User: The target is a peptidoglycan-binding protein from Streptomyces, possibly just one domain of it.

Target sequence: MPGETTLRKLLGTLPGRPKPAAKVVDLSKLLAAARTDPAKSGTPVSYAGARIVEDALAAEGLLAKRYVDSHFGTQTKAAYAAWQRRCGYHGADADGLPGRASLDILAKHHGFTVTA

Starting antibody Fv: VH: QVQLTESGPGLVAPSQSLSITCTVSGFSLTYYALHWVRQPPGKGLEWLVVIGVEGITYYNSALKSRLSISKDNSKSQVFLKMNSLQTDDTAMYYCARYEGSLYWGQGTTLTVSS VL: DIELTQSPATLSVTPGDSVSLSCRASQSVSNYLHWYQQKSHESPRLLIKYASQSVSGIPSRFSGSGSGTDFTLSINSVETEDFGMYFCQQDLNYSLTFGGGTKLEIK

Folding the sequences together gives this model.
Amino acid sequence: MPGETTLRKLLGTLPGRPKPAAKVVDLSKLLAAARTDPAKSGTPVSYAGARIVEDALAAEGLLAKRYVDSHFGTQTKAAYAAWQRRCGYHGADADGLPGRASLDILAKHHGFTVTA
Amino acid sequence: QVQLTESGPGLVAPSQSLSITCTVSGFSLTYYALHWVRQPPGKGLEWLVVIGVEGITYYNSALKSRLSISKDNSKSQVFLKMNSLQTDDTAMYYCARYEGSLYWGQGTTLTVSS
Amino acid sequence: DIELTQSPATLSVTPGDSVSLSCRASQSVSNYLHWYQQKSHESPRLLIKYASQSVSGIPSRFSGSGSGTDFTLSINSVETEDFGMYFCQQDLNYSLTFGGGTKLEIK
Repeated sequence: MPGETTLRKLLGTLPGRPKPAAKVVDLSKLLAAARTDPAKSGTPVSYAGARIVEDALAAEGLLAKRYVDSHFGTQTKAAYAAWQRRCGYHGADADGLPGRASLDILAKHHGFTVTA
Repeated sequence: QVQLTESGPGLVAPSQSLSITCTVSGFSLTYYALHWVRQPPGKGLEWLVVIGVEGITYYNSALKSRLSISKDNSKSQVFLKMNSLQTDDTAMYYCARYEGSLYWGQGTTLTVSS
Repeated sequence: DIELTQSPATLSVTPGDSVSLSCRASQSVSNYLHWYQQKSHESPRLLIKYASQSVSGIPSRFSGSGSGTDFTLSINSVETEDFGMYFCQQDLNYSLTFGGGTKLEIK
């Protein structure tokens, strides 16, 4: 039985069938959110695109769904650090602040694109 | 299912080089970093090296001058090389997938003896 | 490097006893501390991750506690299959380190 990825490729080639809208994450805005968002939830959202990354981190099992709130706070930063460690970064290189290399890997797996 | 299988020469003379391969299945080296760890007989565990998803590497500083790591994502293989072997390099050598903690392979024994 | 010191080096116990194994870090590792069991001629098996999180397939008699520099693995009512080596491991930074181990043996 074909998997979801195989089926999406087939459906994407058929005439008259719309493809899902591309998701775009701006690295500069994401990084700014990661640096400035307060530790506690409930503060104003500084960059709504953080949700795309949080959805991806939740799908990887690194972020509990209740923390998918467009707020790059303490839990999201810890989840991103765990993602960096899974990619092989450690210490100062796995600090929960998004970098291009780790974000590009996440984007390839979860179907979004990264802009600066 | 996730499997990691180490393979190597078994017995090597002092001063020669070691080459060990970790062959993985059930996951992709494009998503998971891979570590090497060794254990001398009856002794503790010593971390050697990690190779990351996009090829970043970190080496145990005490062994860095003698170690190199590489991988071939298309073959699902990671390669460990160690030069200038000595008898105290005799150990079980493990590869391990990093997933927030280590998931270990079965290990392969290296004996360095004349 | 972050040094992990395990104590005691050997615990001799009777099945049914409850025991605690200590791991102390030379500096804080937050909760980046994991526990492994290694039986003779086997690879290590993960018991507890992130200091206190359970692992699927591991008996509930195993539990972990602590944060920062002081960590404990507890085994409630030791069973005969629990004898072997126990290691702590930190992965706060890229230079992963292991404790020297605690041997759990039959009295």

Where is the site?

Advisor: It spans the target's helical residues Glu60, Arg85 to Cys87, Ala101, Ile105, His109 and His110, plus loop residues Gly88 to Gly91 and Asp93. Numbering is sequential along each chain; antibody residues carry VH or VL, and unprefixed residues are the target's. All structures and binding outcomes here are computed, not measured.

User: The starting design is the incumbent. VH Tyr32 packs against Arg86, and VH Tyr98 against Arg85. Is a mutant changing both to Phe predicted to bind worse?

Advisor: Yes, worse, and it cannot be placed reliably. Only the hydroxyls are removed, so at least one probably matters.

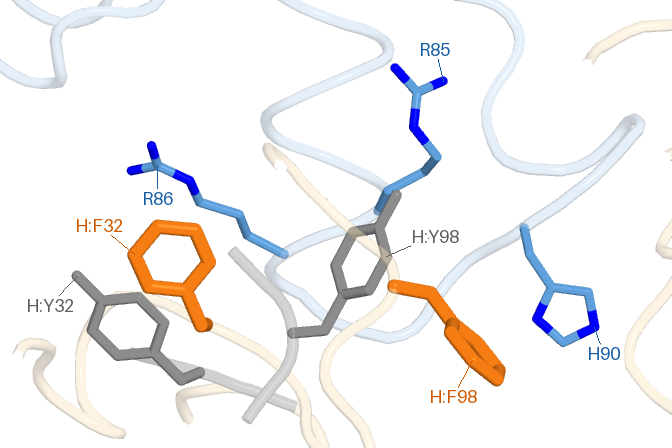
VH Tyr32 to Phe and VH Tyr98 to Phe near Arg85, Arg86 and His90, with old side chains gray, new ones orange and target residues blue. Each close-up shows one of several predicted models, with close polar atoms joined by dashes; the text goes by what most predictions agree on, which may be fewer bonds.

User: VH Glu54 lies against Ile105. With VH Glu54 to Arg and VH Tyr98 to His, is predicted binding preserved, improved or reduced?

Advisor: Greatly reduced, with no dependable pose. Added positive charge may suit this arginine-bearing site poorly, though either edit could be responsible.

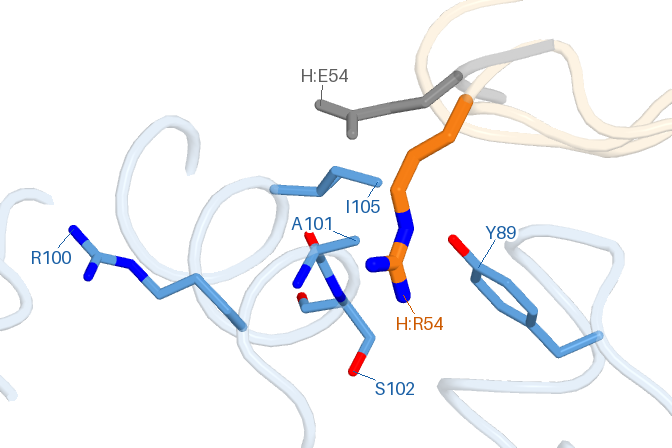
VH Glu54 to Arg, overlaid on the incumbent's pose near Tyr89, Arg100 and Ile105.

User: VH Ala33 hydrogen-bonds backbone to backbone with Arg86, and the VL Asp91 backbone bonds to Arg85. Should I prioritize VH Ala33 to Tyr with VL Asp91 to Trp?

Advisor: No, predicted binding falls sharply and the placement is uncertain. Large rings may not fit where the backbone approaches so closely.

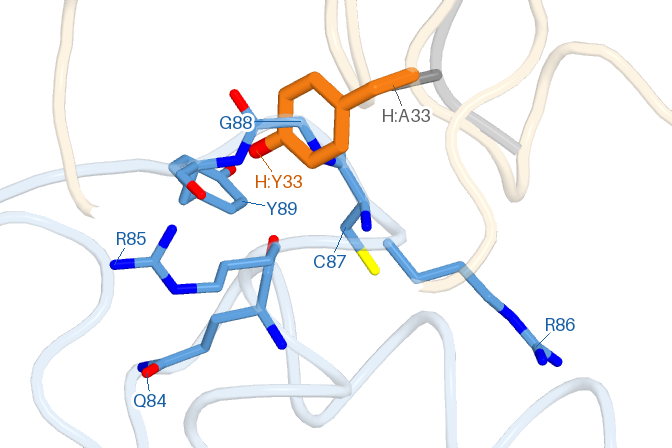
VH Ala33 to Tyr, overlaid on the incumbent's pose beside Arg85 to Gly88.

User: VH Tyr31 rests on His109, while VL Leu96 grazes His90. Is VH Tyr31 to Gln with VL Leu96 to Lys expected to bind worse?

Advisor: Yes, far worse. No trustworthy pose emerges to tell whether the lost ring or the added charge is at fault.

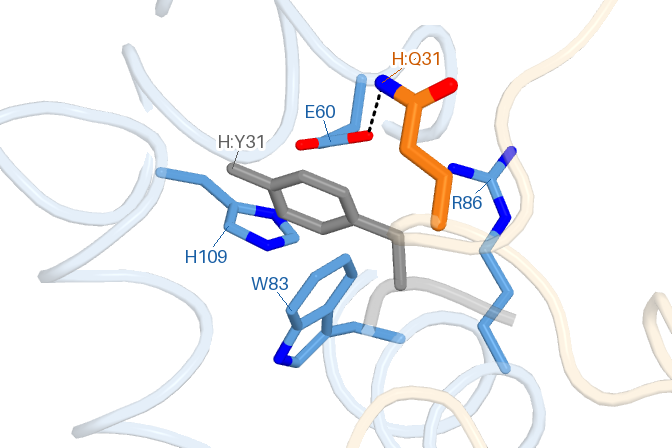
VH Tyr31 to Gln near Glu60, Arg86 and His109.

User: VH Val53 bonds to the Cys87 backbone and packs against Cys87 and Ile105; VL Tyr32 lies on Arg85. What do VH Val53 to Phe and VL Tyr32 to Glu do to predicted binding?

Advisor: They reduce it greatly, leaving the pose unresolved. Phe may overfill a snug spot, or Glu may be a poor substitute for a ring against arginine.

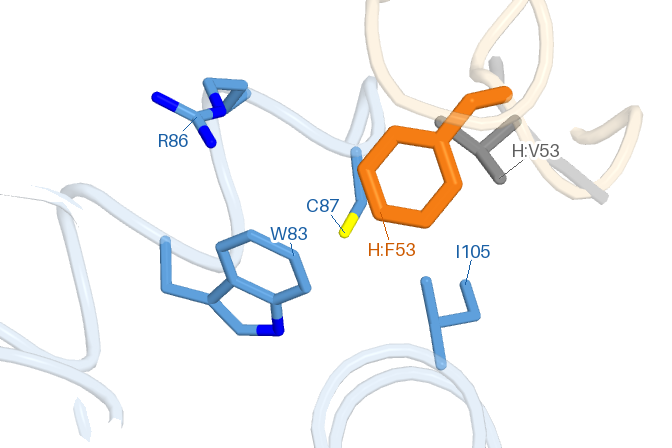
VH Val53 to Phe, overlaid on the incumbent's pose near Cys87 and Ile105.

User: VH Tyr58 hydrogen-bonds to Asp93, and VH Glu99 has no stable contact. Should I prioritize VH Tyr58 to Arg with VH Glu99 to Asp?

Advisor: Yes, predicted binding rises, and this becomes the incumbent. VH Arg58 packs against Tyr89, and VH Asp99 forms a salt bridge with Arg85. The pose shifts: VH Tyr31 leaves His109 for Arg86, and VH Val53 takes over the Arg86 backbone bond from VH Ala33. The shorter acid may meet Arg85 better, but neither edit is isolated.

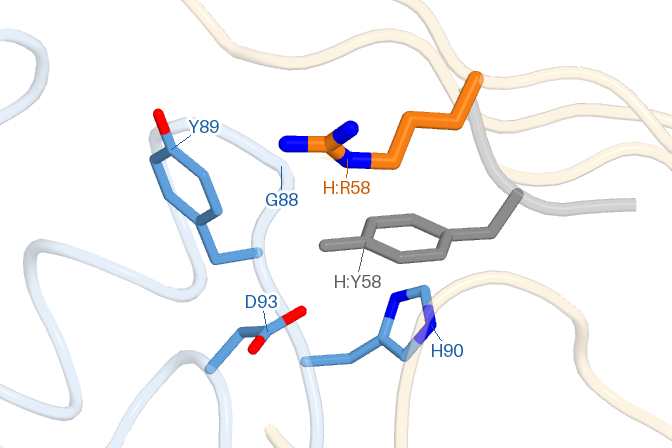
VH Tyr58 to Arg near Tyr89, His90 and Asp93.

User: VL Leu92 now shares a backbone bond with Ala92. Is predicted binding worse with VL Leu92 to Val, if VH Arg58 also leaves Tyr89 by reverting to Tyr?

Advisor: Yes, worse. VH Tyr58 only brushes Gly88, VL Val92 bonds to the Gly91 backbone, and VH Tyr31 returns to His109. VH Arg58 may therefore contribute, though the valine clouds that inference.

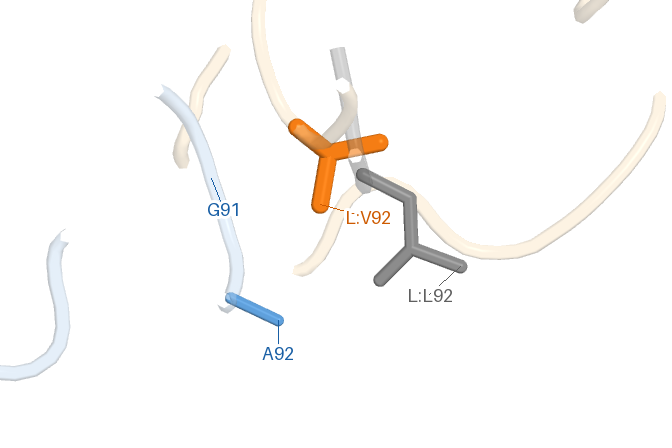
VL Leu92 to Val beside Gly91 and Ala92.

User: VH Tyr98 packs against Arg85 and His90, and VH Asp99 pairs with Arg85. How does predicted binding respond to VH Tyr98 to Phe with VH Asp99 to Gln?

Advisor: It is reduced. VH Phe98 keeps no lasting contact, and VH Gln99 lies against Arg85 and Arg86 without a salt bridge. Losing the hydroxyl, the charge or both plausibly explains it.

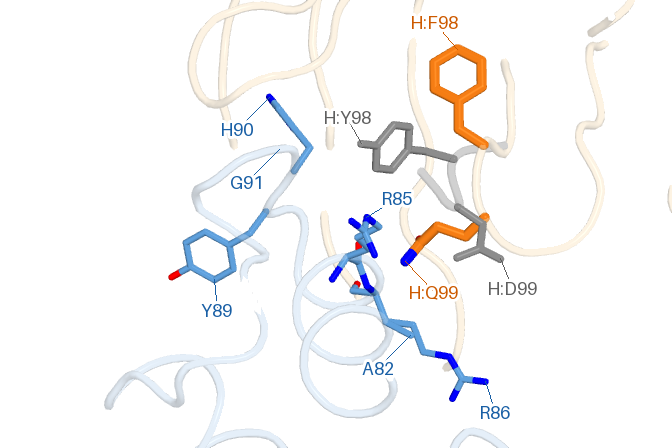
VH Tyr98 to Phe and VH Asp99 to Gln near Arg85, Arg86 and His90.

User: VH Ile56 touches Ile105; VL Asp91 packs against His90 and bonds to the Gly91 backbone. Is VH Ile56 to Asn with VL Asp91 to Glu a priority?

Advisor: No, predicted binding drops steeply, without a credible pose. Asn may weaken a hydrophobic contact, or the longer acid may not fit.

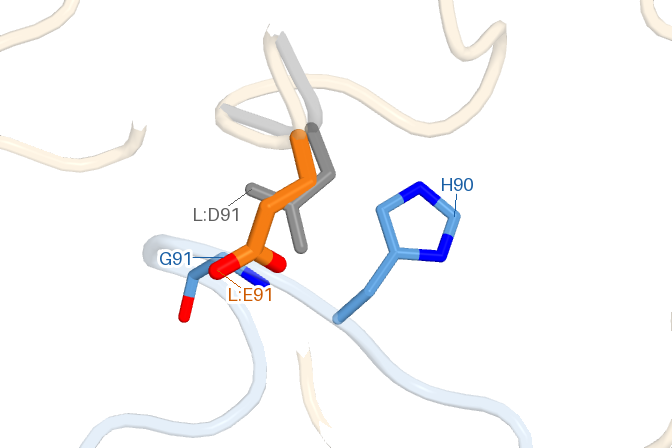
VL Asp91 to Glu, overlaid on the incumbent's pose beside His90 and Gly91.

User: VH Tyr32 now just grazes Arg86, as VH Val50 does Gly88. Is a mutant with Leu at both positions predicted to be worse?

Advisor: Yes, worse. Both light contacts persist, and VH Leu50 also brushes His90. These small differences do not explain the decline.

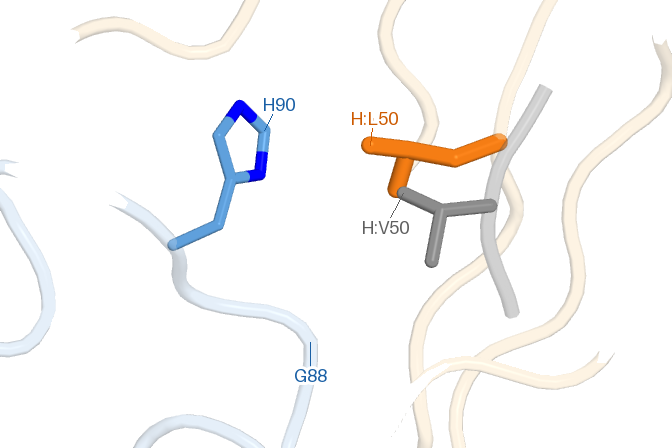
VH Val50 to Leu near Gly88 and His90.

User: VH Ala33 lightly touches Arg85, Arg86 and Gly88, and VL Tyr50 skims Arg85. Do VH Ala33 to Tyr and VL Tyr50 to Asn preserve, improve or reduce predicted binding?

Advisor: They reduce it greatly, and no pose is convincing. Both mutants carrying VH Tyr33 fare badly, which suggests crowding, although each has another edit.

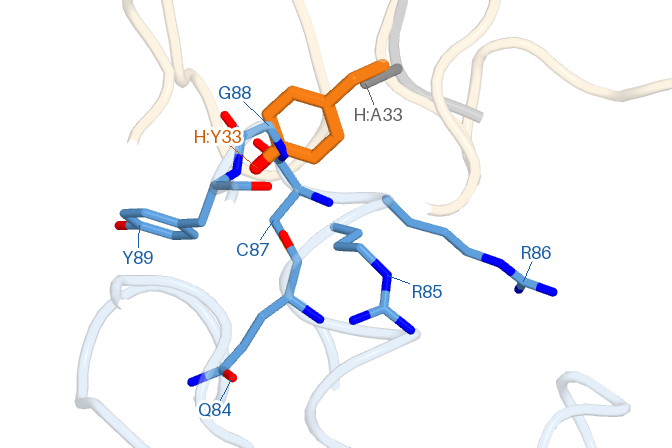
VH Ala33 to Tyr, overlaid on the incumbent's pose along Gln84 to Tyr89.

User: VL Tyr94 makes a backbone hydrogen bond to His90. Should I prioritize VL Tyr94 to Trp alone?

Advisor: No, this edit by itself lowers predicted binding sharply and leaves the pose in doubt. The bulkier indole may not fit against the target's loop, and it lacks tyrosine's hydroxyl.

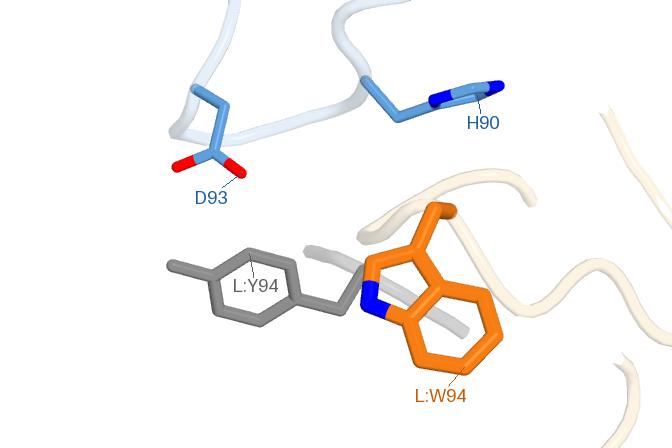
VL Tyr94 to Trp near His90 and Asp93.

User: VL Leu92 still bonds to the Ala92 backbone. Is VL Leu92 to Glu predicted to bind worse than the incumbent?

Advisor: No, far better, and it becomes the incumbent. VL Glu92 bonds to the Gly91 backbone and the pose shifts: VH Thr30 and VH Tyr31 hydrogen-bond to His109, while VH Tyr31 and VH Val53 release Arg86. The mutant with VL Val92 makes the same Gly91 bond, so that alone is an unlikely explanation. Negative charge near Arg85 may help, though VL Glu92 shows no salt bridge.

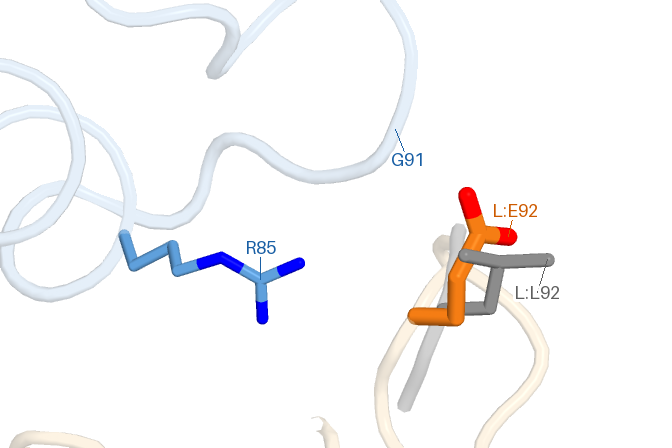
VL Leu92 to Glu near Arg85 and Gly91, with the previous binder overlaid on the new pose.

User: VH Tyr31 packs against and bonds to His109; VH Gly52 brushes Cys87 and Gly88. With VH Tyr31 to Arg and VH Gly52 to Ile, is predicted binding preserved, improved or reduced?

Advisor: Improved, so both carry forward. VH Arg31 keeps the His109 contacts and adds a salt bridge to Glu60, while VH Ile52 packs against Gly88 and Tyr89. VH Glu54 trades Ile105 for a hydrogen bond to Tyr89, VH Ile56 leaves Tyr89, and VH Asp99 loses a salt bridge with Arg86. The new charge pair, the added packing or both could account for the gain.

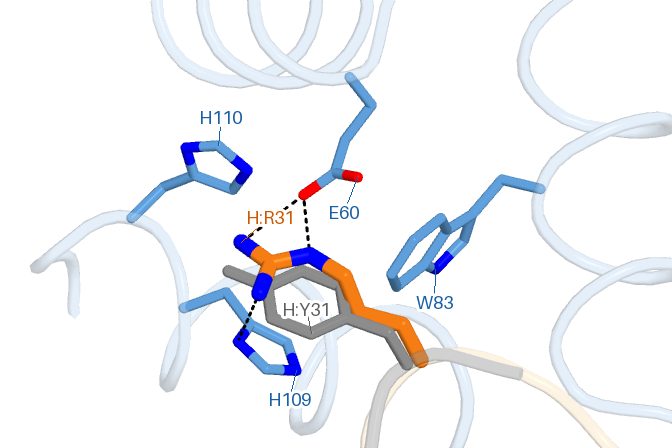
VH Tyr31 to Arg near Glu60, His109 and His110.

User: VH Ala33 again bonds to the Arg86 backbone. VL Asp91 has a salt bridge with Arg85 and backbone bonds to Arg85 and His90. Should I prioritize VH Ala33 to Arg with VL Asp91 to Tyr?

Advisor: No, predicted binding falls a long way, with no reliable placement. Adding bulk and positive charge beside two target arginines while removing an acid is a likely cause.

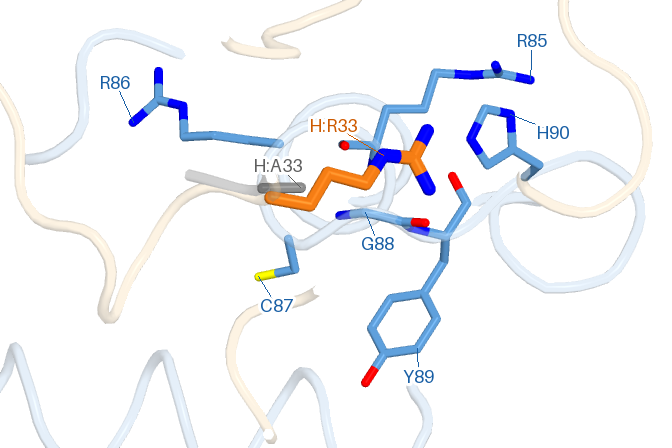
VH Ala33 to Arg, overlaid on the incumbent's pose along Arg85 to His90.

User: VH Tyr98 packs against Arg85, Gly88 and His90 and hydrogen-bonds to His90. Is VH Tyr98 to Leu predicted to be worse when paired with VH Ala33 to Ser, at the Arg86 backbone bond?

Advisor: Yes, worse. VH Leu98 holds no stable contact, VH Ser33 only grazes Arg86 to Gly88, and VL Asn93 loses its backbone bond to His90. Leu offers neither ring nor hydroxyl, but Ser may share the blame.

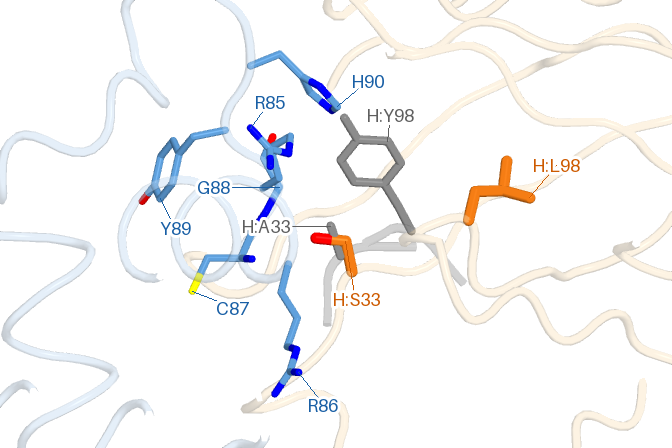
VH Tyr98 to Leu and VH Ala33 to Ser along Arg85 to His90.

User: Which design is best overall, and what does this target want?

Advisor: The best combines VH Tyr31 to Arg, VH Gly52 to Ile, VH Tyr58 to Arg, VH Glu99 to Asp and VL Leu92 to Glu. It is predicted to bind far better than the start, with a confidently modelled interface.

Its sequence: VH: QVQLTESGPGLVAPSQSLSITCTVSGFSLTRYALHWVRQPPGKGLEWLVVIIVEGITRYNSALKSRLSISKDNSKSQVFLKMNSLQTDDTAMYYCARYDGSLYWGQGTTLTVSS VL: DIELTQSPATLSVTPGDSVSLSCRASQSVSNYLHWYQQKSHESPRLLIKYASQSVSGIPSRFSGSGSGTDFTLSINSVETEDFGMYFCQQDENYSLTFGGGTKLEIK

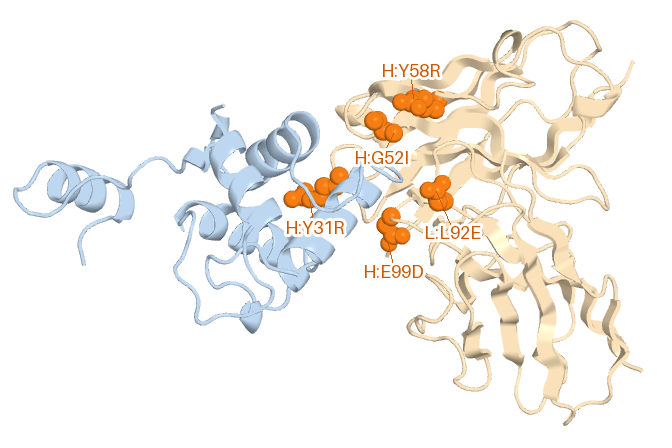
The final complex, with the target pale blue, the binder pale orange and side chains changed from the start as orange spheres.

The predictions favor surrounding Arg85 and Arg86 with tyrosines and short acids: VH Tyr32, VH Tyr98, VL Tyr32 and VL Asp91. Along Cys87 to Asp93, they favor aliphatic packing from VH Ile52 and VH Val53, with hydrogen bonds from VH Glu54, VL Asn93 and VL Tyr94. At Glu60 and His109, they favor the long, positive VH Arg31 beside the hydrogen-bonding VH Thr30.

VL Glu92 gives the only predicted gain traceable to one edit. Like VH Arg58 and VH Asp99, it is favored without being among the final pose's main contacts.

The predictions argue against Trp at VL position 94. Less certainly, since those edits come in pairs, they discourage enlarging VH Ala33 or VH Val53 and replacing VH Tyr32, VH Tyr98 or VL Asp91.